# Tuning a minibinder against a Xanthomonas DUF3693 protein

The target is a DUF3693 domain-containing protein from Xanthomonas, possibly just one domain of it.

Target sequence: MAAVEELLDKVKESCSLPSDMALATKLGIQRQLLSKARMGDKPLSDERIAQLCAMAKLDGGAWMARIHAERAASPAEKALWRSVLDRLSAAAAVVALNLSNT

Starting minibinder, 92 residues: MEYEEKFKRKAREEKDPEKRELYELFLLFFEMAPYMSSLATLFILRVFLEDLGNDEEVKELMREMMKSKADEELAKEIDRVIDEHKERIARQ

Modelled complex:
Amino acid sequence: MAAVEELLDKVKESCSLPSDMALATKLGIQRQLLSKARMGDKPLSDERIAQLCAMAKLDGGAWMARIHAERAASPAEKALWRSVLDRLSAAAAVVALNLSNT
Amino acid sequence: MEYEEKFKRKAREEKDPEKRELYELFLLFFEMAPYMSSLATLFILRVFLEDLGNDEEVKELMREMMKSKADEELAKEIDRVIDEHKERIARQ
Repeated sequence: MAAVEELLDKVKESCSLPSDMALATKLGIQRQLLSKARMGDKPLSDERIAQLCAMAKLDGGAWMARIHAERAASPAEKALWRSVLDRLSAAAAVVALNLSNT
Repeated sequence: MEYEEKFKRKAREEKDPEKRELYELFLLFFEMAPYMSSLATLFILRVFLEDLGNDEEVKELMREMMKSKADEELAKEIDRVIDEHKERIARQ
């Protein structure tokens, strides 16, 4: 499942919204924008990703990075976003290990 | 430009391959930044600061490089992000 589809489904579940129509209404956008985002035709803006994550109390930076890494057209851009994701994951793991060992 | 050339020199002089890779990734980010949203730019900048921000000279090069490609509003946000990091380090 594409990261943007997963995010949209998580937000609908977290906010008890029954449909993409209900979600689009809450965002103040047309449902077709969500449909195009799910199909990969038009990307959601970073501002919309941040808004969605705020609604569902999710990490907006991590979701933004996942979505960008999947959609990146060039190998260089993909490598940059992959590096960002790896750095975030490593930082989280280091913190967990340190708490475990104290 | 002068700041970019200084940054490239520090990257070439870095002996630790993991840190050299971070320098090279930052140069890539610098080239891509004009095509990114302000949110993405500031987020990635914060990530790089956690890895490269211990060197105050490098931090100032990062500031000036990113500002050179930013509009006035984003430049103010870049300064805020860099200054917050400097204050955090100073309090440690």

The site is largely helical. Target M64, L80, W81, V84 and L88 offer a hydrophobic surface, accompanied by the charged target residues D46, E47, E77 and R87. The binder meets it with helix 2, helix 3 and the loop between them.

All structures here are computed rather than measured, so read every effect on binding as a prediction. Each step makes one or more swaps in the parent, the best design so far. Residues belong to the binder unless labeled as the target's.

## Step 1: F43D

The F43D variant ranks far lower than the starting design. On helix 3, F43 rests against target G61, M64, V84 and L88, whereas the aspartate variant cannot be placed reliably. Trading an aromatic ring for a charge probably costs too much in such a nonpolar patch.

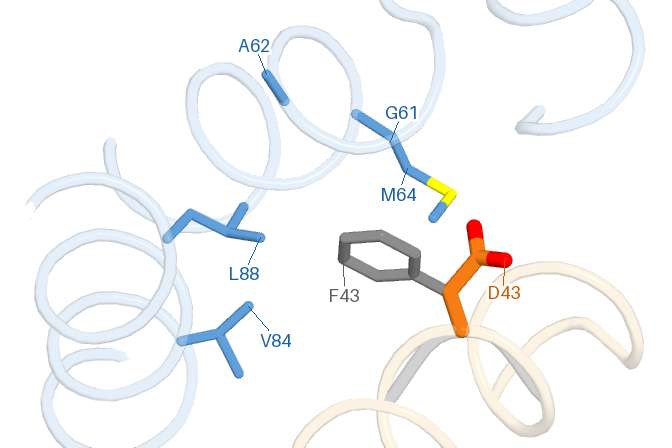
F43D overlaid on the parent's pose, with the old side chain gray, the new one orange, and target G61, M64, V84 and L88 blue. The close-ups each come from a single predicted structure, whose polar contacts are dashed; the discussion ignores those that don't recur across predictions.

## Step 2: V47I

V47I is predicted to impair binding severely. The helix 3 valine lies against target R87, and with isoleucine no dependable binding arrangement emerges. The swap adds just one methylene group, which suggests there is little spare room here.

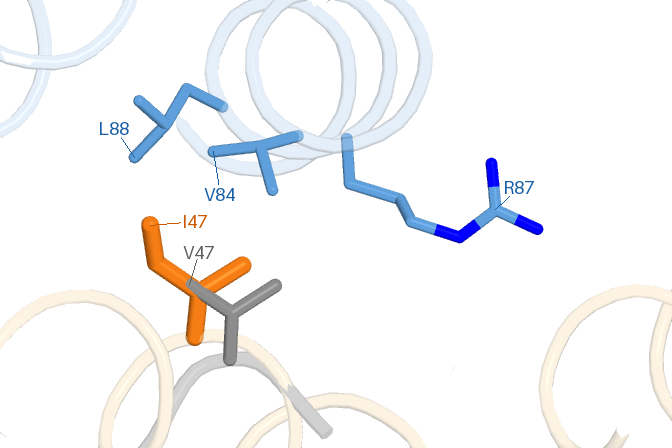
V47I beside target V84, R87 and L88.

## Step 3: F48H

With F48H, the design scores about level with the parent. F48, on helix 3, touches target L80; histidine instead contacts target R87 and hydrogen-bonds to it. A new hydrogen bond need not be a net gain, since polar groups give up water to form one. The starting design remains the parent.

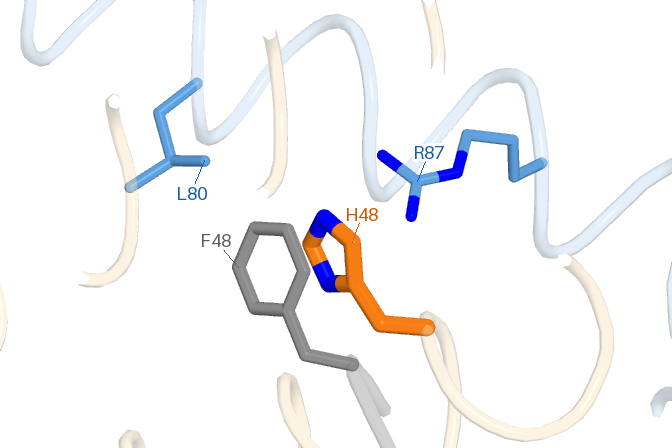
F48H with target L80 and R87.

## Step 4: E4L, E21K, E31R and M32F

Together, E4L, E21K, E31R and M32F are predicted to improve binding. Position 4 on helix 1 and positions 21 and 31 on helix 2 show no persistent target contact before or after. Also on helix 2, F32 keeps methionine's contacts with target E77 and L80 and adds target A76.

The broader ring may cover this surface better, and removing glutamates may ease repulsion from the target's acidic residues, but no swap is tested alone. All four carry forward into the new parent.

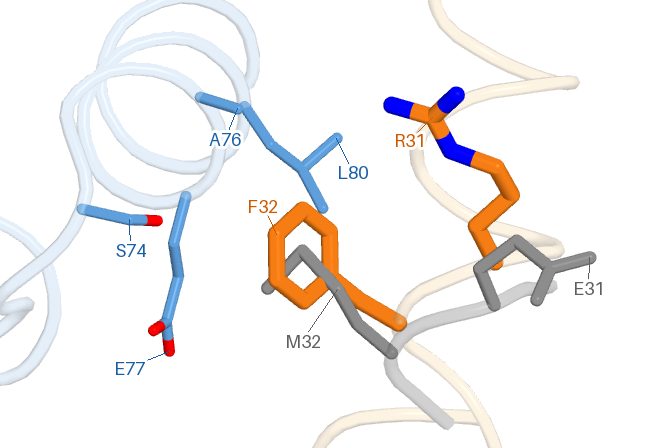
M32F and E31R with target S74, A76, E77 and L80.

## Step 5: L39N

L39N comes out far behind in the prediction. L39, early in helix 3, leans on target D46, and the asparagine variant has no trustworthy placement. Even beside an acidic residue, leucine may supply nonpolar packing or helix stability that asparagine cannot.

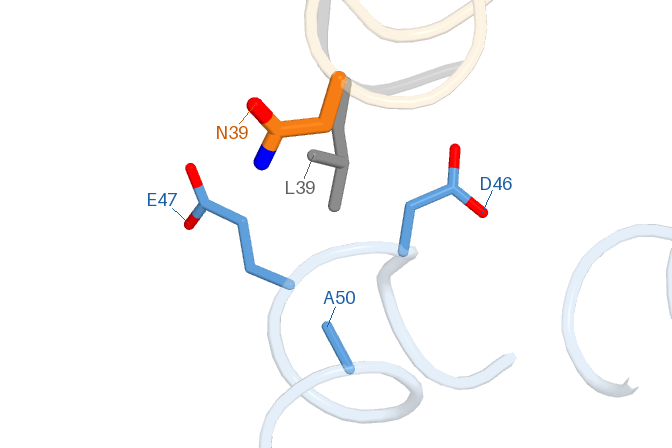
L39N superimposed on the parent's pose near target D46, E47 and A50.

## Step 6: L22A, L25M, M36Q and L39P

The combination of L22A, L25M, M36Q and L39P scores far below the parent. Beforehand, L22 and L25 on helix 2 meet target R87 and S83 respectively, loop residue M36 meets target W81, and L39 meets target D46. Afterward, the modeled complex is too uncertain to read. Lost hydrophobic surface or proline's backbone constraints could be responsible.

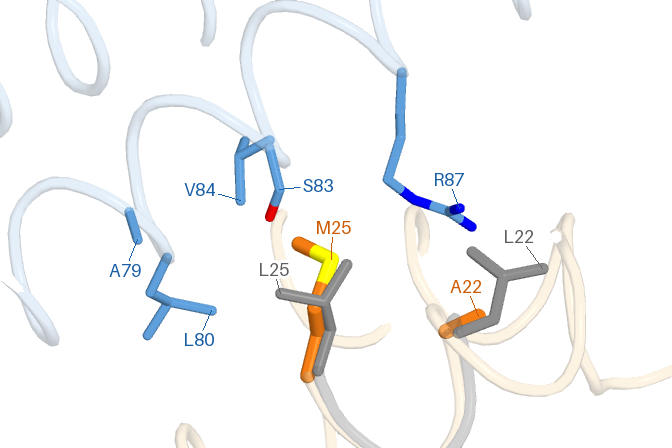
L25M and L22A laid over the parent's pose, with target L80, S83 and R87.

## Step 7: L22D, F29M, A40W and F43Y

A variant carrying L22D, F29M, A40W and F43Y is predicted to bind much worse. In the parent, L22 touches target R87, F29 on helix 2 touches target L80, and A40 on helix 3 sits against target M64 and W81, next to the patch under F43. No convincing complex emerges for the variant. Tryptophan may overfill alanine's space, though the added polarity at 22 and 43 could also matter.

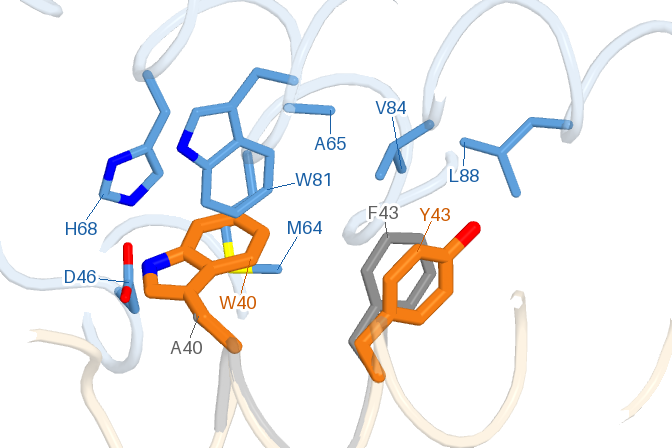
F43Y and A40W overlaid on the parent's pose, with target M64, W81, V84 and L88.

## Step 8: F29L

F29L ranks lower than the parent. Phenylalanine rests on target L80, which leucine only grazes, and neighboring L28 loses its contact with target A76. The smaller side chain seems to seat helix 2 less snugly.

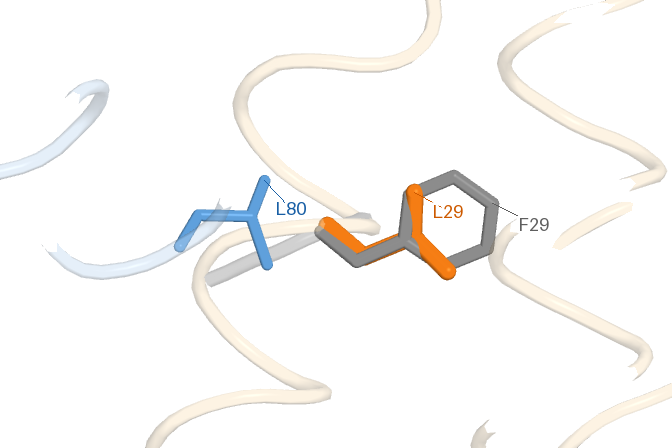
F29L next to target L80.

## Step 9: L39M

The L39M swap is predicted to impair binding. Methionine keeps leucine's contact with target D46 and also reaches target E47 and A50, so the contacts alone do not explain the result. One possibility is the cost of immobilizing a more flexible side chain.

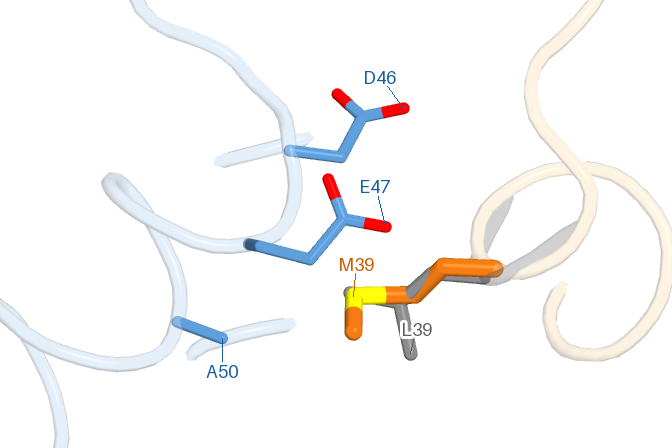
L39M alongside target D46, E47 and A50.

## Step 10: V58A

V58A scores below the parent. Position 58 lies on helix 4, where neither residue keeps contact with the target. The interface offers no explanation, although the binder's internal packing could be involved. The step 4 design is still the parent.

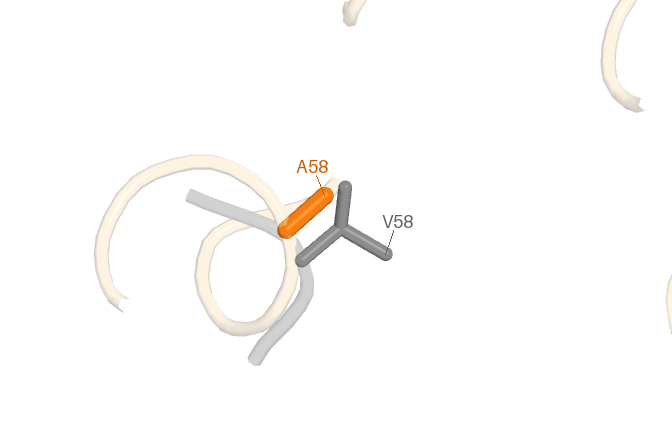
V58A, with no target residue near enough to show.

## Step 11: L22I, L25I, F29H and F32W

Swapping in L22I, L25I, F29H and F32W puts the design far behind in the prediction. The original residues line helix 2, collectively touching target A76, E77, L80, S83 and R87. The variant's position on the target is unresolved. Isoleucine suits helices less well than leucine, histidine adds polarity and tryptophan adds bulk; any of these might contribute.

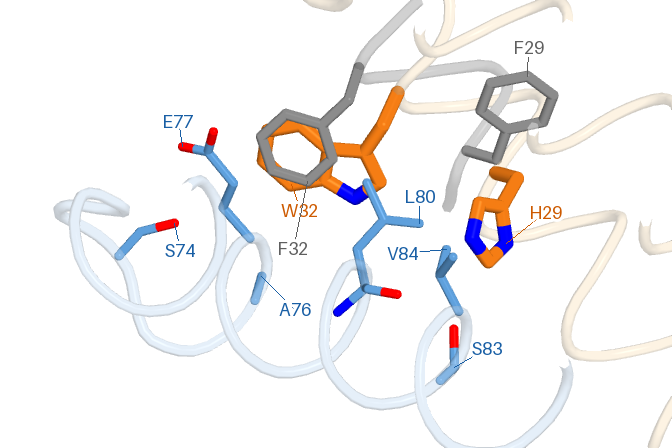
F32W and F29H with target A76, E77, L80 and S83.

## Step 12: F48L

F48L is predicted to bind far better. Phenylalanine's contact with target L80 disappears, and leucine makes no lasting target contact of its own. Elsewhere, L25 and M36 gain contact with target L80 while F29 loses it.

A smaller residue that stays nonpolar, unlike the histidine of step 3, may let the surrounding side chains settle more favorably. This variant becomes the parent.

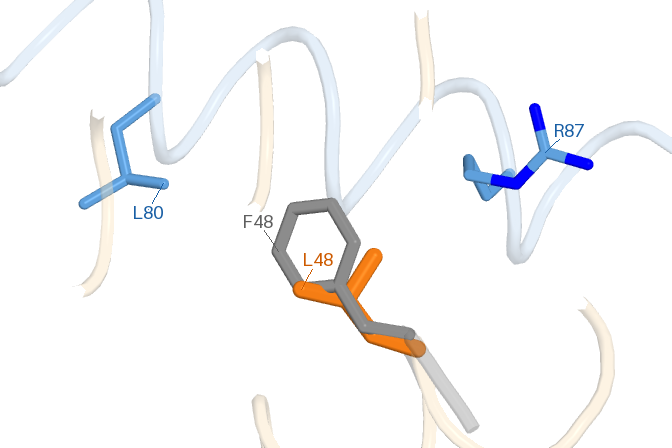
F48L with target L80 and R87.

## Step 13: F43A

With F43A, the design ranks far lower. The swap removes the ring that covers target G61, M64, V84 and L88, and leaves no reliable binding geometry. Alanine is uncharged, so this result and step 1 together suggest that losing the large hydrophobic group is costly in itself.

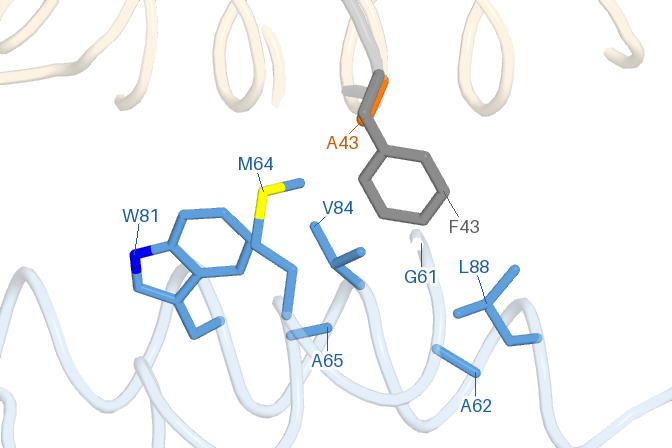
F43A superimposed on the parent's pose, with target G61, M64, V84 and L88.

## Step 14: K86A

K86A leaves predicted binding essentially unchanged. Neither lysine nor alanine at this helix 5 position consistently touches the target, which fits a neutral result. The parent keeps K86.

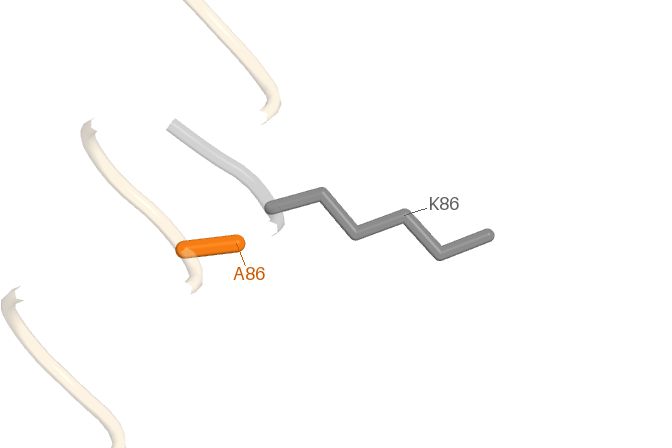
K86A, with no target residue within drawing range.

## Step 15: V58A

Made in the parent that carries L48, V58A comes out ahead in the prediction. Position 58 still has no sustained target contact, but L25 gains one with target R87 and M36 loses one with target L80. The effect is presumably indirect, perhaps a shift in how the helices fit together.

The same swap ranks lower in step 10, whose parent differs only at position 48, so a swap's value can depend on its background. A58 carries forward.

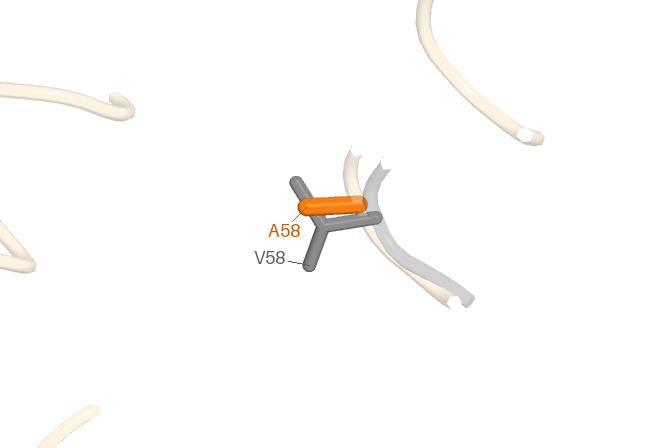
V58A with the previous binder overlaid on the new pose and no target residue close enough to draw.

## Step 16: L22I, L25N, R31V and F32H

As a group, L22I, L25N, R31V and F32H score far below the parent. Position 22 loses target R87, and position 31 loses a glancing contact with target A76. N25 hydrogen-bonds to target S83 but gives up leucine's packing against target L80, S83 and R87. H32 keeps phenylalanine's partners.

L28, F29 and F43 gain contacts with target A76, L80 and V84 respectively. These may fail to offset the nonpolar packing lost along helix 2, though the swaps' effects cannot be separated.

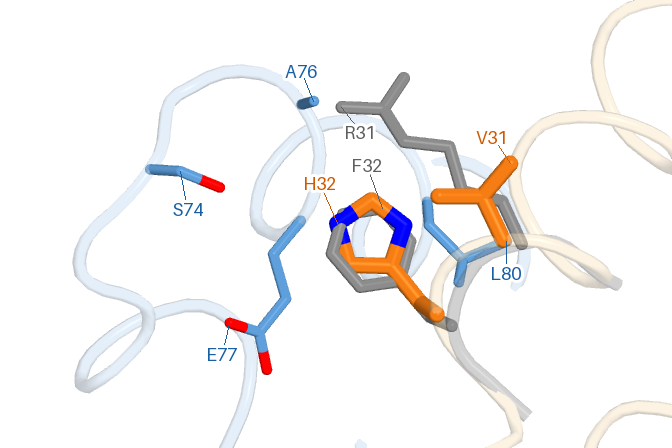
F32H and R31V with target S74, A76, E77 and L80.

## Step 17: S37F

S37F is predicted to impair binding sharply. The loop serine nestles against target D46 and hydrogen-bonds to it, while the phenylalanine variant yields no credible placement. The ring cannot replace that hydroxyl and may also crowd the loop.

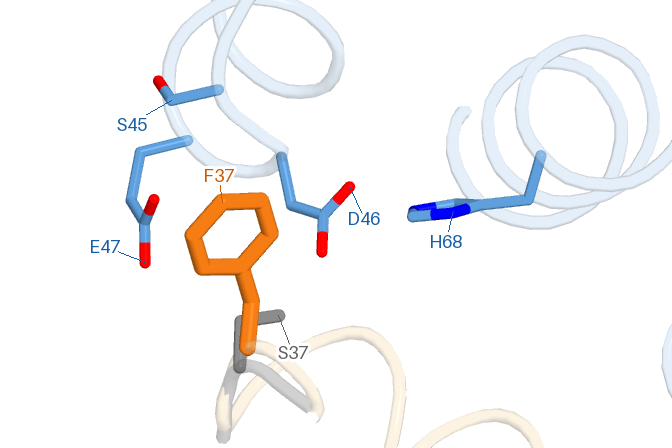
S37F laid over the parent's pose, with target S45, D46, E47 and H68.

## Step 18: R31Y

R31Y ranks about the same as the parent. Arginine only brushes target A76, and tyrosine holds no regular contact, suggesting that this helix 2 position is peripheral. R31 stays.

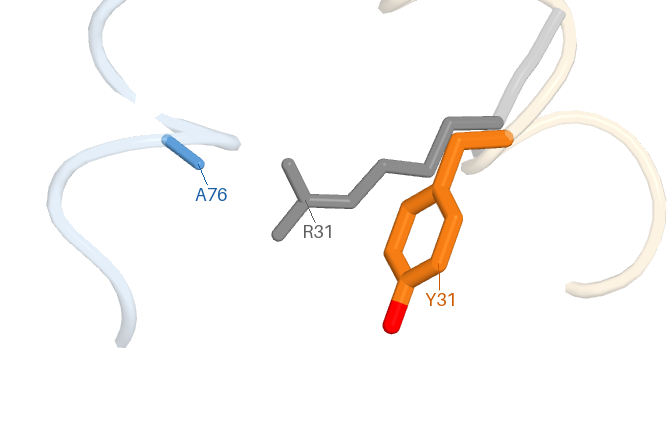
R31Y with target A76.

## The resulting design

The best design comes from step 15 and carries E4L, E21K, E31R, M32F, F48L and V58A. It is predicted to bind far better than the start, and its interface is modeled with confidence.

Final sequence: MEYLEKFKRKAREEKDPEKRKLYELFLLFFRFAPYMSSLATLFILRVLLEDLGNDEEAKELMREMMKSKADEELAKEIDRVIDEHKERIARQ

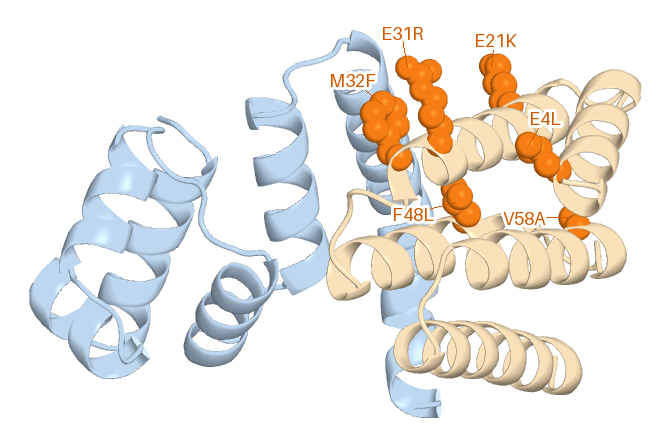
The whole final complex, with the target pale blue, the binder pale orange and side chains that differ from the start as orange spheres.

## What this target wants from a binder

The predictions favor a closely fitted hydrophobic face. On helix 3, that means a large nonpolar ring at 43 over target G61, M64 and L88, leucine at 39 beside target D46 and E47, and compact valine at 47 against target R87. Small A40, together with I44 and loop residue M36, covers target W81.

On helix 2, the favored design lays nonpolar L22, L25, L28 and F32 along the stretch from target A76 to R87, although none of these is tested alone. Its polar links are the hydrogen bond from S37 to target D46 and a salt bridge from D51, never varied, to target R87. Away from direct contact, the predictions favor leucine at 48 and, with it present, alanine at 58.

They argue against shrinking or charging position 43, enlarging 47, putting a bulky ring at 37, and replacing L39 with asparagine or methionine. Leucine at 29 is also disfavored, at least alongside F48. Extra contacts or hydrogen bonds alone are no assurance of better predicted binding.